# Side-chain swaps in a minibinder for ribosomal protein bS6

The target was bS6, a protein of the small ribosomal subunit, from Chloroflexota.

Target sequence: MREYELTYIVRPDIDDEAVATVASRVEQTITANGGRVLKSTSWGKRRLAYPIRRYNEGTYILLRAEMADRAIREVERQLKLSEDVIRHLLVRVEEPEAAEAAVPPEPPAQPEAPAE

Starting sequence of the 85-residue helical binder: SEKKMLLKGLEEALEMARNGNYPASSIFQYDALVLAVAAEDMGFSPEVEKKRKEALEVIEDVDSKVEDVIRKLDEFYQEVKKELQ

A model of the two together, with the target as the first chain:
């Protein structure tokens, strides 16, 4: 079982209560299939990088969870079949302890001024 | 036009990612996906299509690092920009 970040985008024309129901169902699917939800955050309505299905915005939900293959398959199936979810993307979180034994990946290539 | 709107979207996404203005890297990677997919239907040249496909491969690979997504999306952006000049 590994940690994942799931981003999914809910259509903008349903109310906050309906959005919360969608999010709750995603979390239930994860837990029902042996996963564990670590955090789920709504970033609210945001302008899409490009319009999708005539929508110019959508509600972005970011979810962190531990999942095995079964939970992943069922969540992806749910999101693909959902009438309220425009798109989703799953990204694996890098293993912190094993990755630190090697030179860790650098932060995003932005050379910040971290001297602060 | 669609192509100019795409170019603006690519520029904004890359700018935000480089400036740390995304709340999470997965939200940036999602925006990158949306932009790369949208471009498929715009009738770009083979050179742009090559860069688009290369970016999509990295974006859709669940194990990709965000820095690699930024790099490939930027290569795609530069090719789009060049074609529209």

The site lay across the target's β-strands and neighboring loops, mixing aromatic residues (W43, Y50, Y60) and aliphatic ones (L62, L89, V91) with polar and charged ones (E5, T7, R87). All structures and binding effects described here were computed, not measured. Each variant was built on, and compared with, the best design up to that point, called the parent sequence. Swaps always refer to binder residues.

## 1. E2R, L35V and D63E

With E2R, L35V and D63E introduced, the predicted affinity of the binder for the target fell. Neither design could be placed reliably on the target, so no contact explained the loss. The starting design remained the parent sequence.

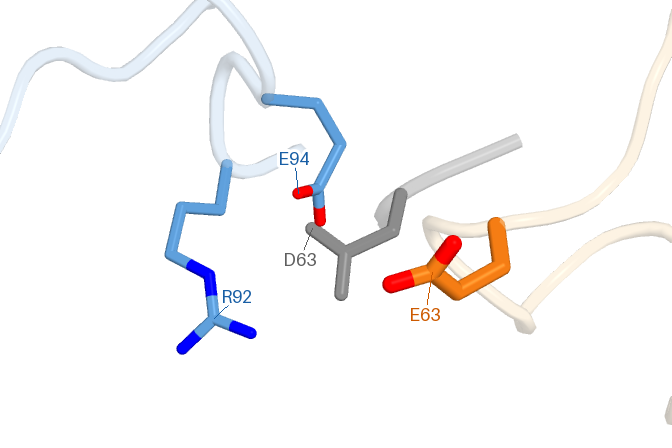
D63E is shown with target R92 and E94, with the old side chain gray, the new one orange and the target's residues blue. The close-ups each come from a single predicted structure, whose polar contacts are dashed; some don't hold up in repeat predictions, and the text doesn't count them.

## 2. E2S and E67Q

In the E2S/E67Q variant, modelled recognition of the target about equaled that of the parent sequence. Removing two negative charges, from helices 1 and 4, left the binding mode uncertain. Neither swap was kept.

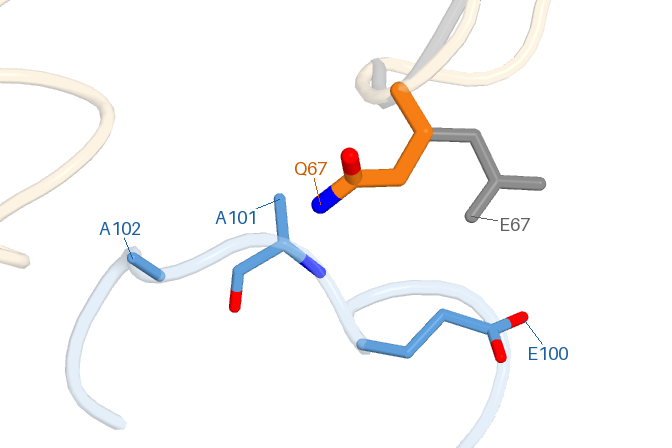
E67Q is shown with target E100, A101 and A102, the old binder overlaid on the new pose.

## 3. A17V, R18L and D31W

After A17V, R18L and D31W, the predicted interface was plausibly less stable. All three swaps added hydrophobic surface to helix 1 or 2, but without a trustworthy pose the cause remained unknown. They were dropped.

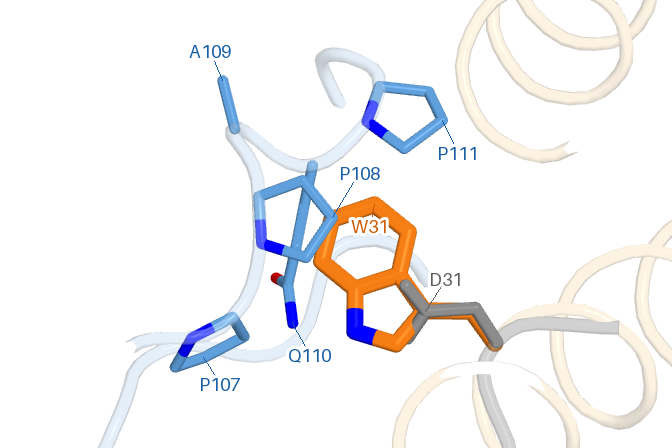
D31W is shown with target P107 through P111, the old binder overlaid on the new pose.

## 4. G20N, D63V and K65M

For the G20N/D63V/K65M variant, computed affinity fell relative to the parent sequence. These loop swaps again gave no dependable placement from which to read contacts, and they were discarded.

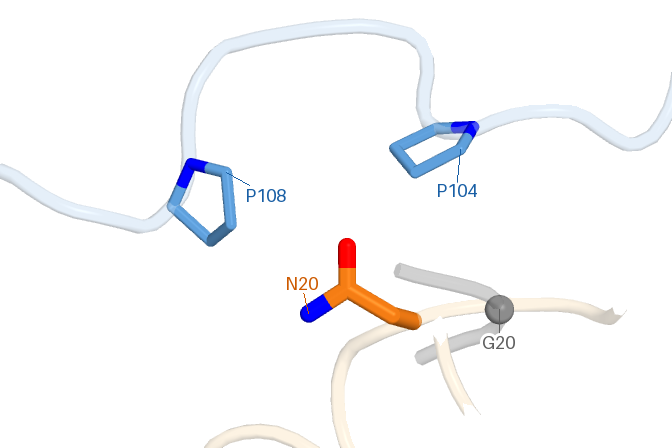
G20N is shown with target P104 and P108, the old binder overlaid on the new pose.

## 5. M42V and I59V

With M42V and I59V introduced, predicted affinity held steady. Shortening two hydrophobic side chains, in a loop and in helix 3, left the pose unresolved. The starting design was retained.

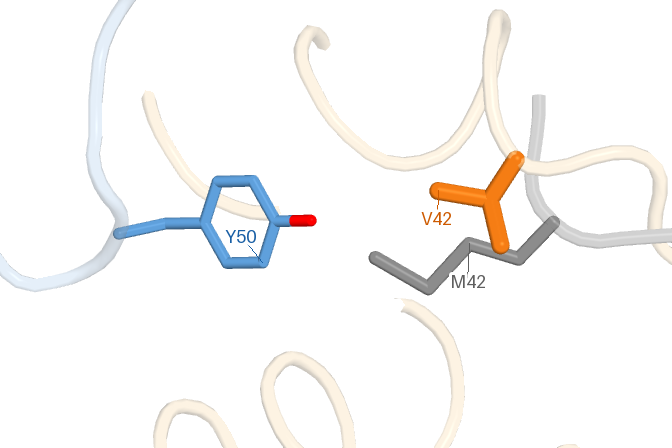
M42V is shown with target Y50.

## 6. E11K, I27F and Y30L

In the E11K/I27F/Y30L variant, predicted recognition was greatly improved over the parent sequence, and a well-defined pose emerged. On binder helix 2, F27 lay against target T7, W43, R46 and Y60 and made a backbone hydrogen bond to T7. One turn along, L30 nestled among target T7, Y8, I9, R87, H88 and L89. Binder K11, in helix 1, had no consistent partner.

The helix 2 pair probably mattered most, setting a ring beside the target's aromatics and a compact hydrophobe against its strands, although no swap was tested alone. This variant became the parent sequence.

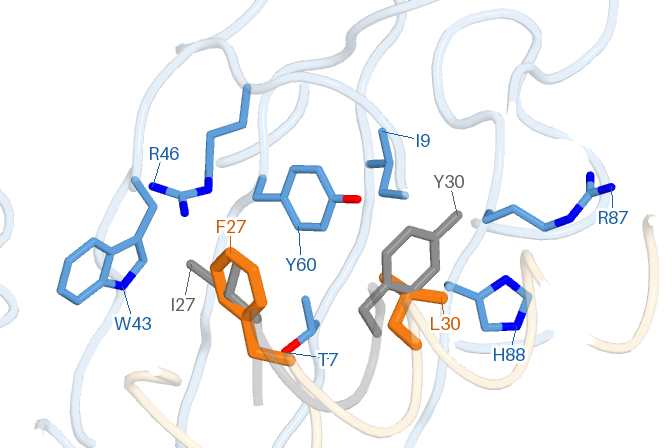
Y30L and I27F are shown with target T7, I9, W43, R46, Y60, R87 and H88.

## 7. E2D, L35R and A38L

After E2D, L35R and A38L, the modelled interface was plausibly far less stable. Binder position 2 lost a faint contact with target Y50, position 35 moved from target A49 to Y50, and position 38 stayed against Y50. The binder shifted, and its M5 left target Y50 and P51. Larger side chains at 35 and 38 may have crowded this target loop. None was kept.

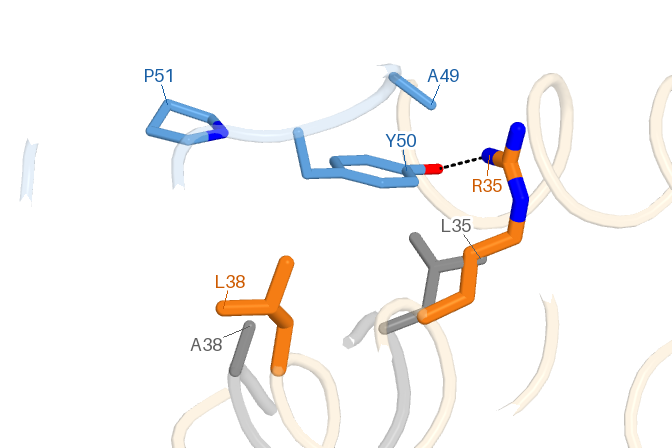
L35R and A38L are shown with target A49, Y50 and P51.

## 8. Y22S, P23M and A38Y

For the Y22S/P23M/A38Y variant, predicted affinity fell sharply. Binder P23 had rested on target W43, whereas M23 met target P104 in an altered pose. Binder Y38 reached target I52 as well as Y50, and position 22 had no stable partner before or after. Losing a rigid loop proline or adding bulk at 38 could each have displaced the binder. The parent sequence stood.

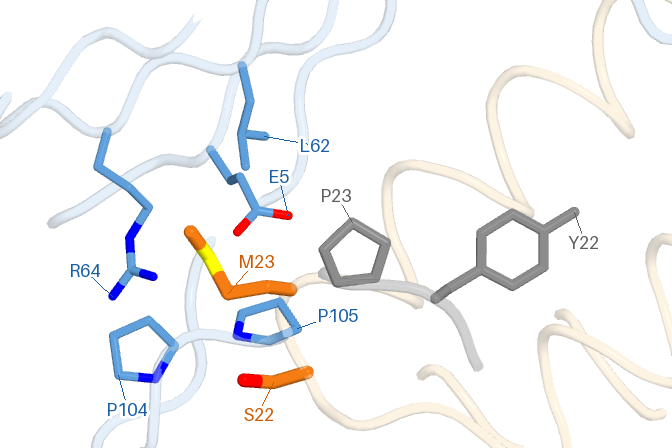
P23M and Y22S are shown with target E5, L62, R64, P104 and P105, the old binder overlaid on the new pose.

## 9. S26E and L35T

With S26E and L35T introduced, computed affinity held steady. Binder S26 had hydrogen-bonded to target E5 and T7. Glutamate lost those bonds and brought a like charge near E5, while binder T35 still touched target A49. New contacts, from binder M16 and Y22 to target W43 and from binder F27 to target I61, may have offset the cost. The swaps were not carried forward.

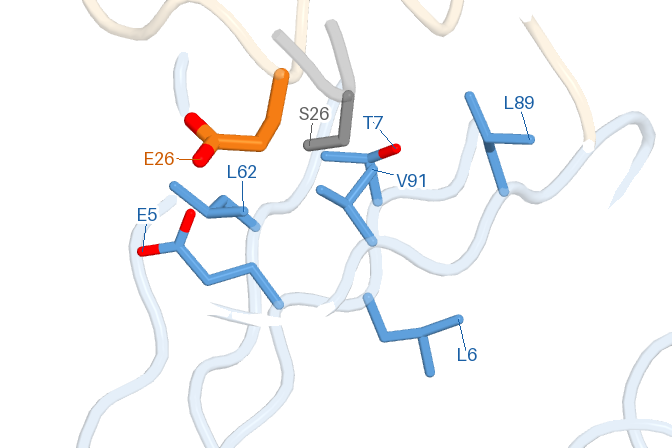
S26E is shown with target E5, L6, T7, L62, L89 and V91.

## 10. N21T and I59V

In the N21T/I59V variant, predicted recognition roughly matched that of the parent sequence. Binder loop position 21 had no lasting contact either way, and valine at 59 touched target L89 as isoleucine had. Binder S26 lost its backbone hydrogen bond to target E5 at little apparent cost. The parent sequence was unchanged.

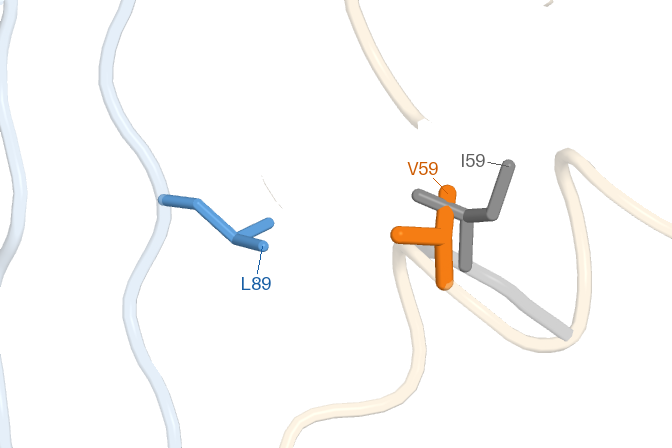
I59V is shown with target L89.

## 11. Q29H and V37Q

After Q29H and V37Q, the predicted interface was plausibly more stable. On binder helix 2, Q29 had only grazed target L89 and V91, whereas H29 sat against V91. Binder V37 had scarcely reached target R87, but the longer, polar glutamine hydrogen-bonded to it.

The pose adjusted, bringing binder M16 and Y22 onto target W43 and binder F27 onto target I61. Binder S26 gave up its bond to target T7 and its backbone bond to E5, and binder L30 left target L89. Firming up two marginal contacts likely helped, though their contributions were not separated. This variant became the parent sequence.

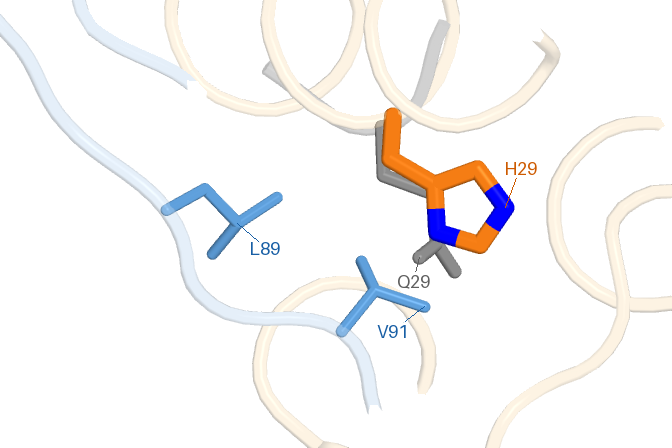
Q29H is shown with target L89 and V91.

## 12. Y22H, P23L and I59T

For the Y22H/P23L/I59T variant, modelled affinity fell far below that of the parent sequence. Binder Y22 and P23 had both leaned on target W43. Now H22 only brushed other residues and L23 moved to target L62, while T59 lay against target L89. Binder M5 and L6 also lost their packing against target Y50, suggesting that changes in one loop could unseat distant contacts. The swaps were dropped.

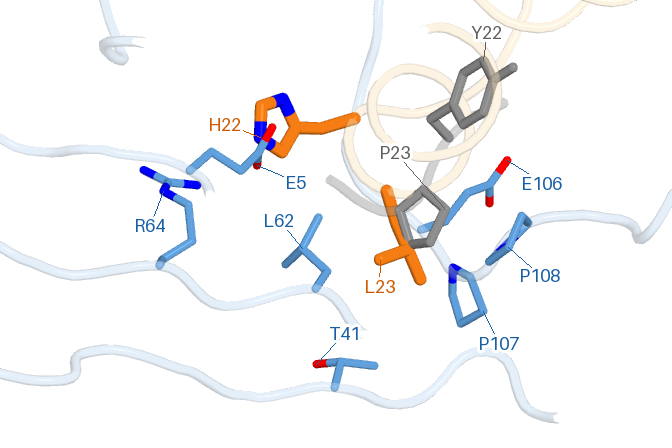
P23L and Y22H are shown with target residues including E5, T41, L62 and R64, the old binder overlaid on the new pose.

## 13. A24K, F27Y and E60D

With A24K, F27Y and E60D introduced, predicted affinity was about unchanged. Binder Y27 kept the phenylalanine's contacts and added a hydrogen bond to the backbone of target L62. Binder K24 formed a salt bridge with target E5 but also approached target R64, so attraction and repulsion may have canceled. Binder D60 merely skimmed target L89. The parent sequence was retained.

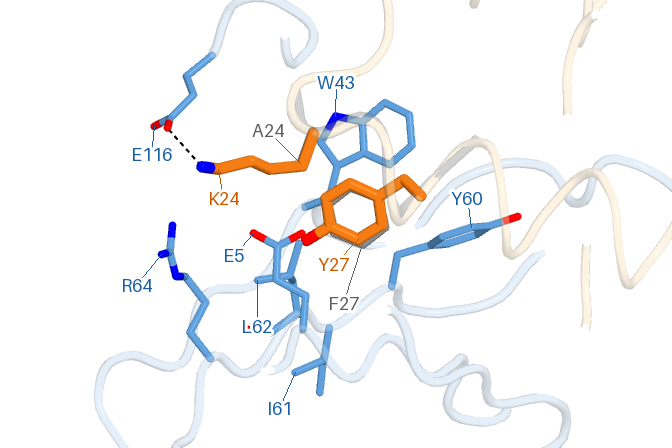
F27Y and A24K are shown with target residues including E5, W43, Y60, L62 and R64.

## 14. M5F, Y22M and V62Y

In the M5F/Y22M/V62Y variant, computed recognition was much poorer than in the parent sequence. Binder V62 had fitted among target Y4, L90, V91 and R92. Tyrosine kept the backbone bond to R92 but left Y4 and V91 for target I72 and E76, perhaps being too large for the original niche. Binder M22 lost target W43 as the pose moved, while F5 preserved contact with target Y50 and P51. All three swaps were discarded.

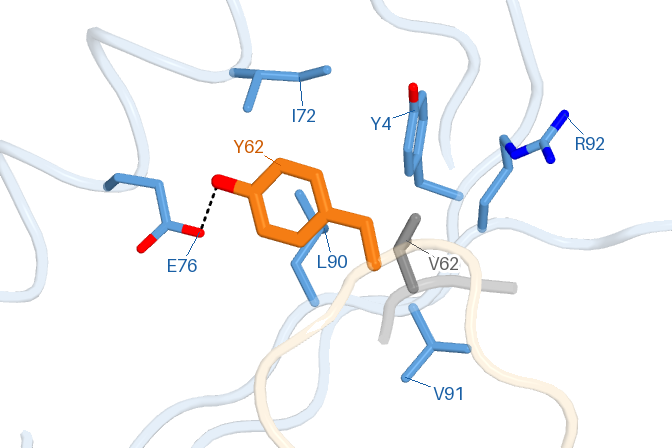
V62Y is shown with target Y4, I72, E76, L90, V91 and R92.

## 15. L35M and K65R

After L35M and K65R, the modelled interface was plausibly less stable. The local contacts did not explain this: binder M35 still touched target A49, and R65 kept the salt bridge to target E94. Elsewhere, binder M16 and Y22 slipped off target W43 and binder D31 lost its packing against target Y60, which may have contributed. Neither swap was kept.

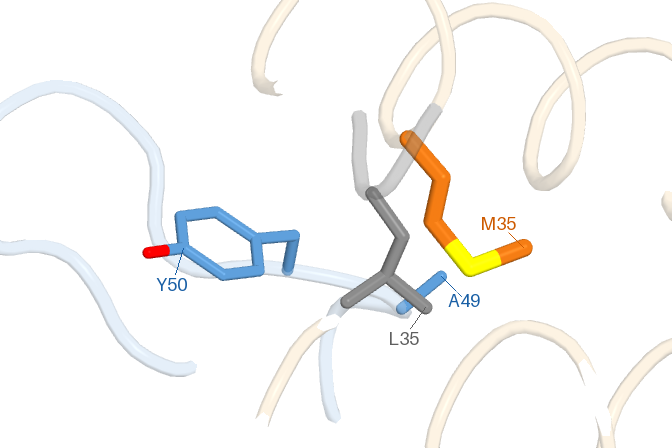
L35M is shown with target A49 and Y50.

## 16. F27S and L35F

For the F27S/L35F variant, predicted affinity dropped steeply. Binder F27 had spanned target T7, W43, Y60, I61 and L62, whereas serine only hydrogen-bonded to T7. Binder F35 touched target Y50 as well as A49, and the pose changed. New hydrogen bonds from binder S25 and S26 apparently could not replace the ring's broad contact, though L35F may have shared the blame. The parent sequence stood.

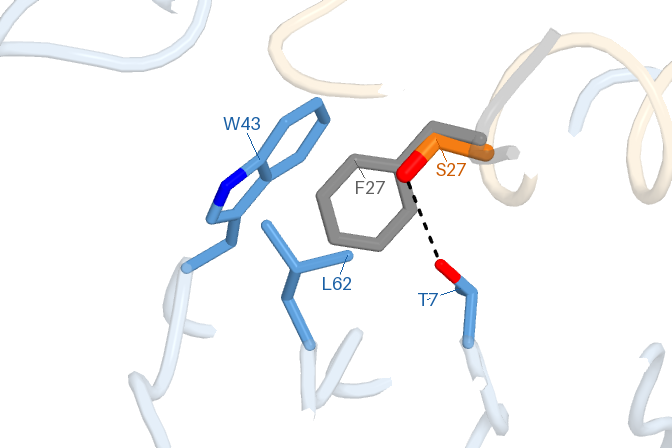
F27S is shown with target T7, W43 and L62, the old binder overlaid on the new pose.

## 17. P23M, S26Q and F27V

With P23M, S26Q and F27V introduced, expected affinity fell. Binder M23 and Q26 kept their predecessors' partners, but V27 reached only target Y60. The binder moved, and its M16 and Y22 left target W43. Valine, although hydrophobic, was probably too small to cover this patch. The swaps were dropped.

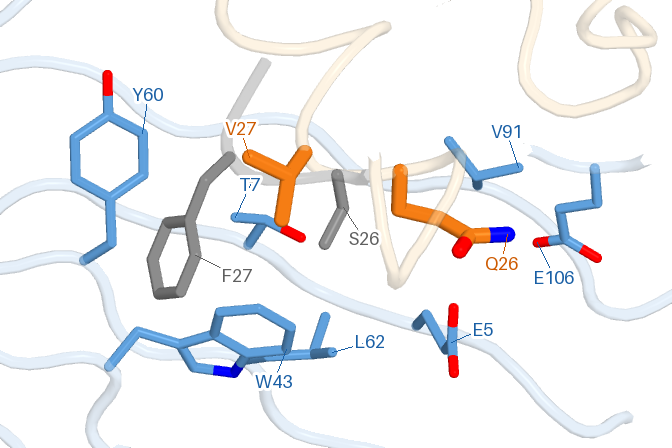
F27V and S26Q are shown with target residues including E5, T7, W43, Y60, L62 and V91.

## 18. G9K, S25M and F27E

In the G9K/S25M/F27E variant, predicted recognition was far poorer than in the parent sequence. Binder E27 touched target W43 and formed a salt bridge with R46, but lost the ring's other partners. In the shifted pose, binder M25 engaged target E5 and V91, while position 9 still only grazed target A49. A charge pair seemed a poor substitute for aromatic packing, and no swap was kept.

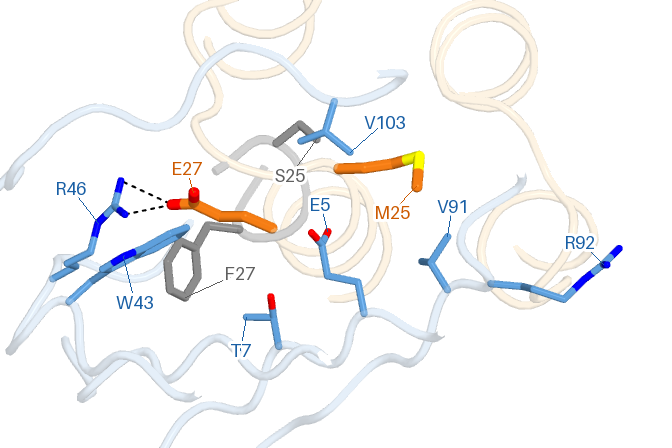
F27E and S25M are shown with target residues including E5, T7, W43, R46 and V91.

## 19. P23G and S26L

After P23G and S26L, the computed interface was plausibly much less stable. Binder G23 left target W43, as did binder M16 and Y22 when the pose moved. Binder L26 still lay against target E5 and V91 but lacked serine's hydrogen bond to E5. Since variant 9 had tolerated losing that bond, a loop loosened by glycine was a likely cause, though leucine beside a charge may also have hurt. Both swaps were discarded.

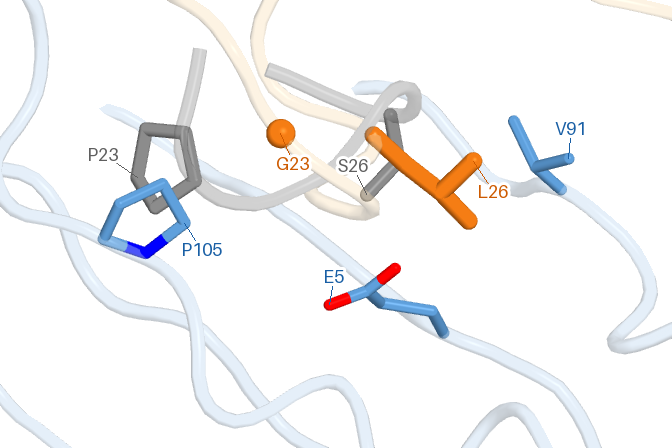
S26L and P23G are shown with target E5, V91 and P105, the old binder overlaid on the new pose.

## What this target wanted from a binder

The best design overall was variant 11, which carried E11K, I27F, Q29H, Y30L and V37Q. It had a confidently modelled interface and was predicted to bind far better than the starting design.

Final sequence: SEKKMLLKGLKEALEMARNGNYPASSFFHLDALVLAQAAEDMGFSPEVEKKRKEALEVIEDVDSKVEDVIRKLDEFYQEVKKELQ

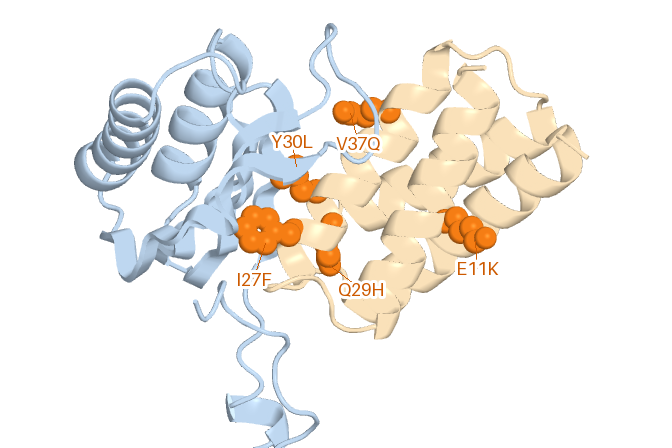
The whole final complex is shown with the target pale blue, the binder pale orange and the side chains that differ from the start as orange spheres.

The predictions favored an interface built around binder helix 2. Position 27 suited an aromatic ring, phenylalanine or tyrosine, against target W43, Y60 and L62, while leucine at 30 covered the strands near target I9 and R87. Histidine at 29 against target V91 and glutamine at 37 bonded to target R87 were favored as a pair.

Around that core, binder M16, Y22 and P23 gathered on target W43, and binder M5, L6, V34, A38 and M42 surrounded target Y50. In a separate binder loop, compact V62 paired its backbone with target R92, while D63 and K65 formed salt bridges with target R92 and E94, respectively.

The predictions disfavored small or charged residues at binder position 27, replacement of Y22 or P23, and longer or bulkier side chains at 35, 38 and 62. Each of these lessons was inferred from swaps made in combination. Across them, extra hydrogen bonds or salt bridges did not rescue predicted affinity in variants that had lost the aromatic ring at 27.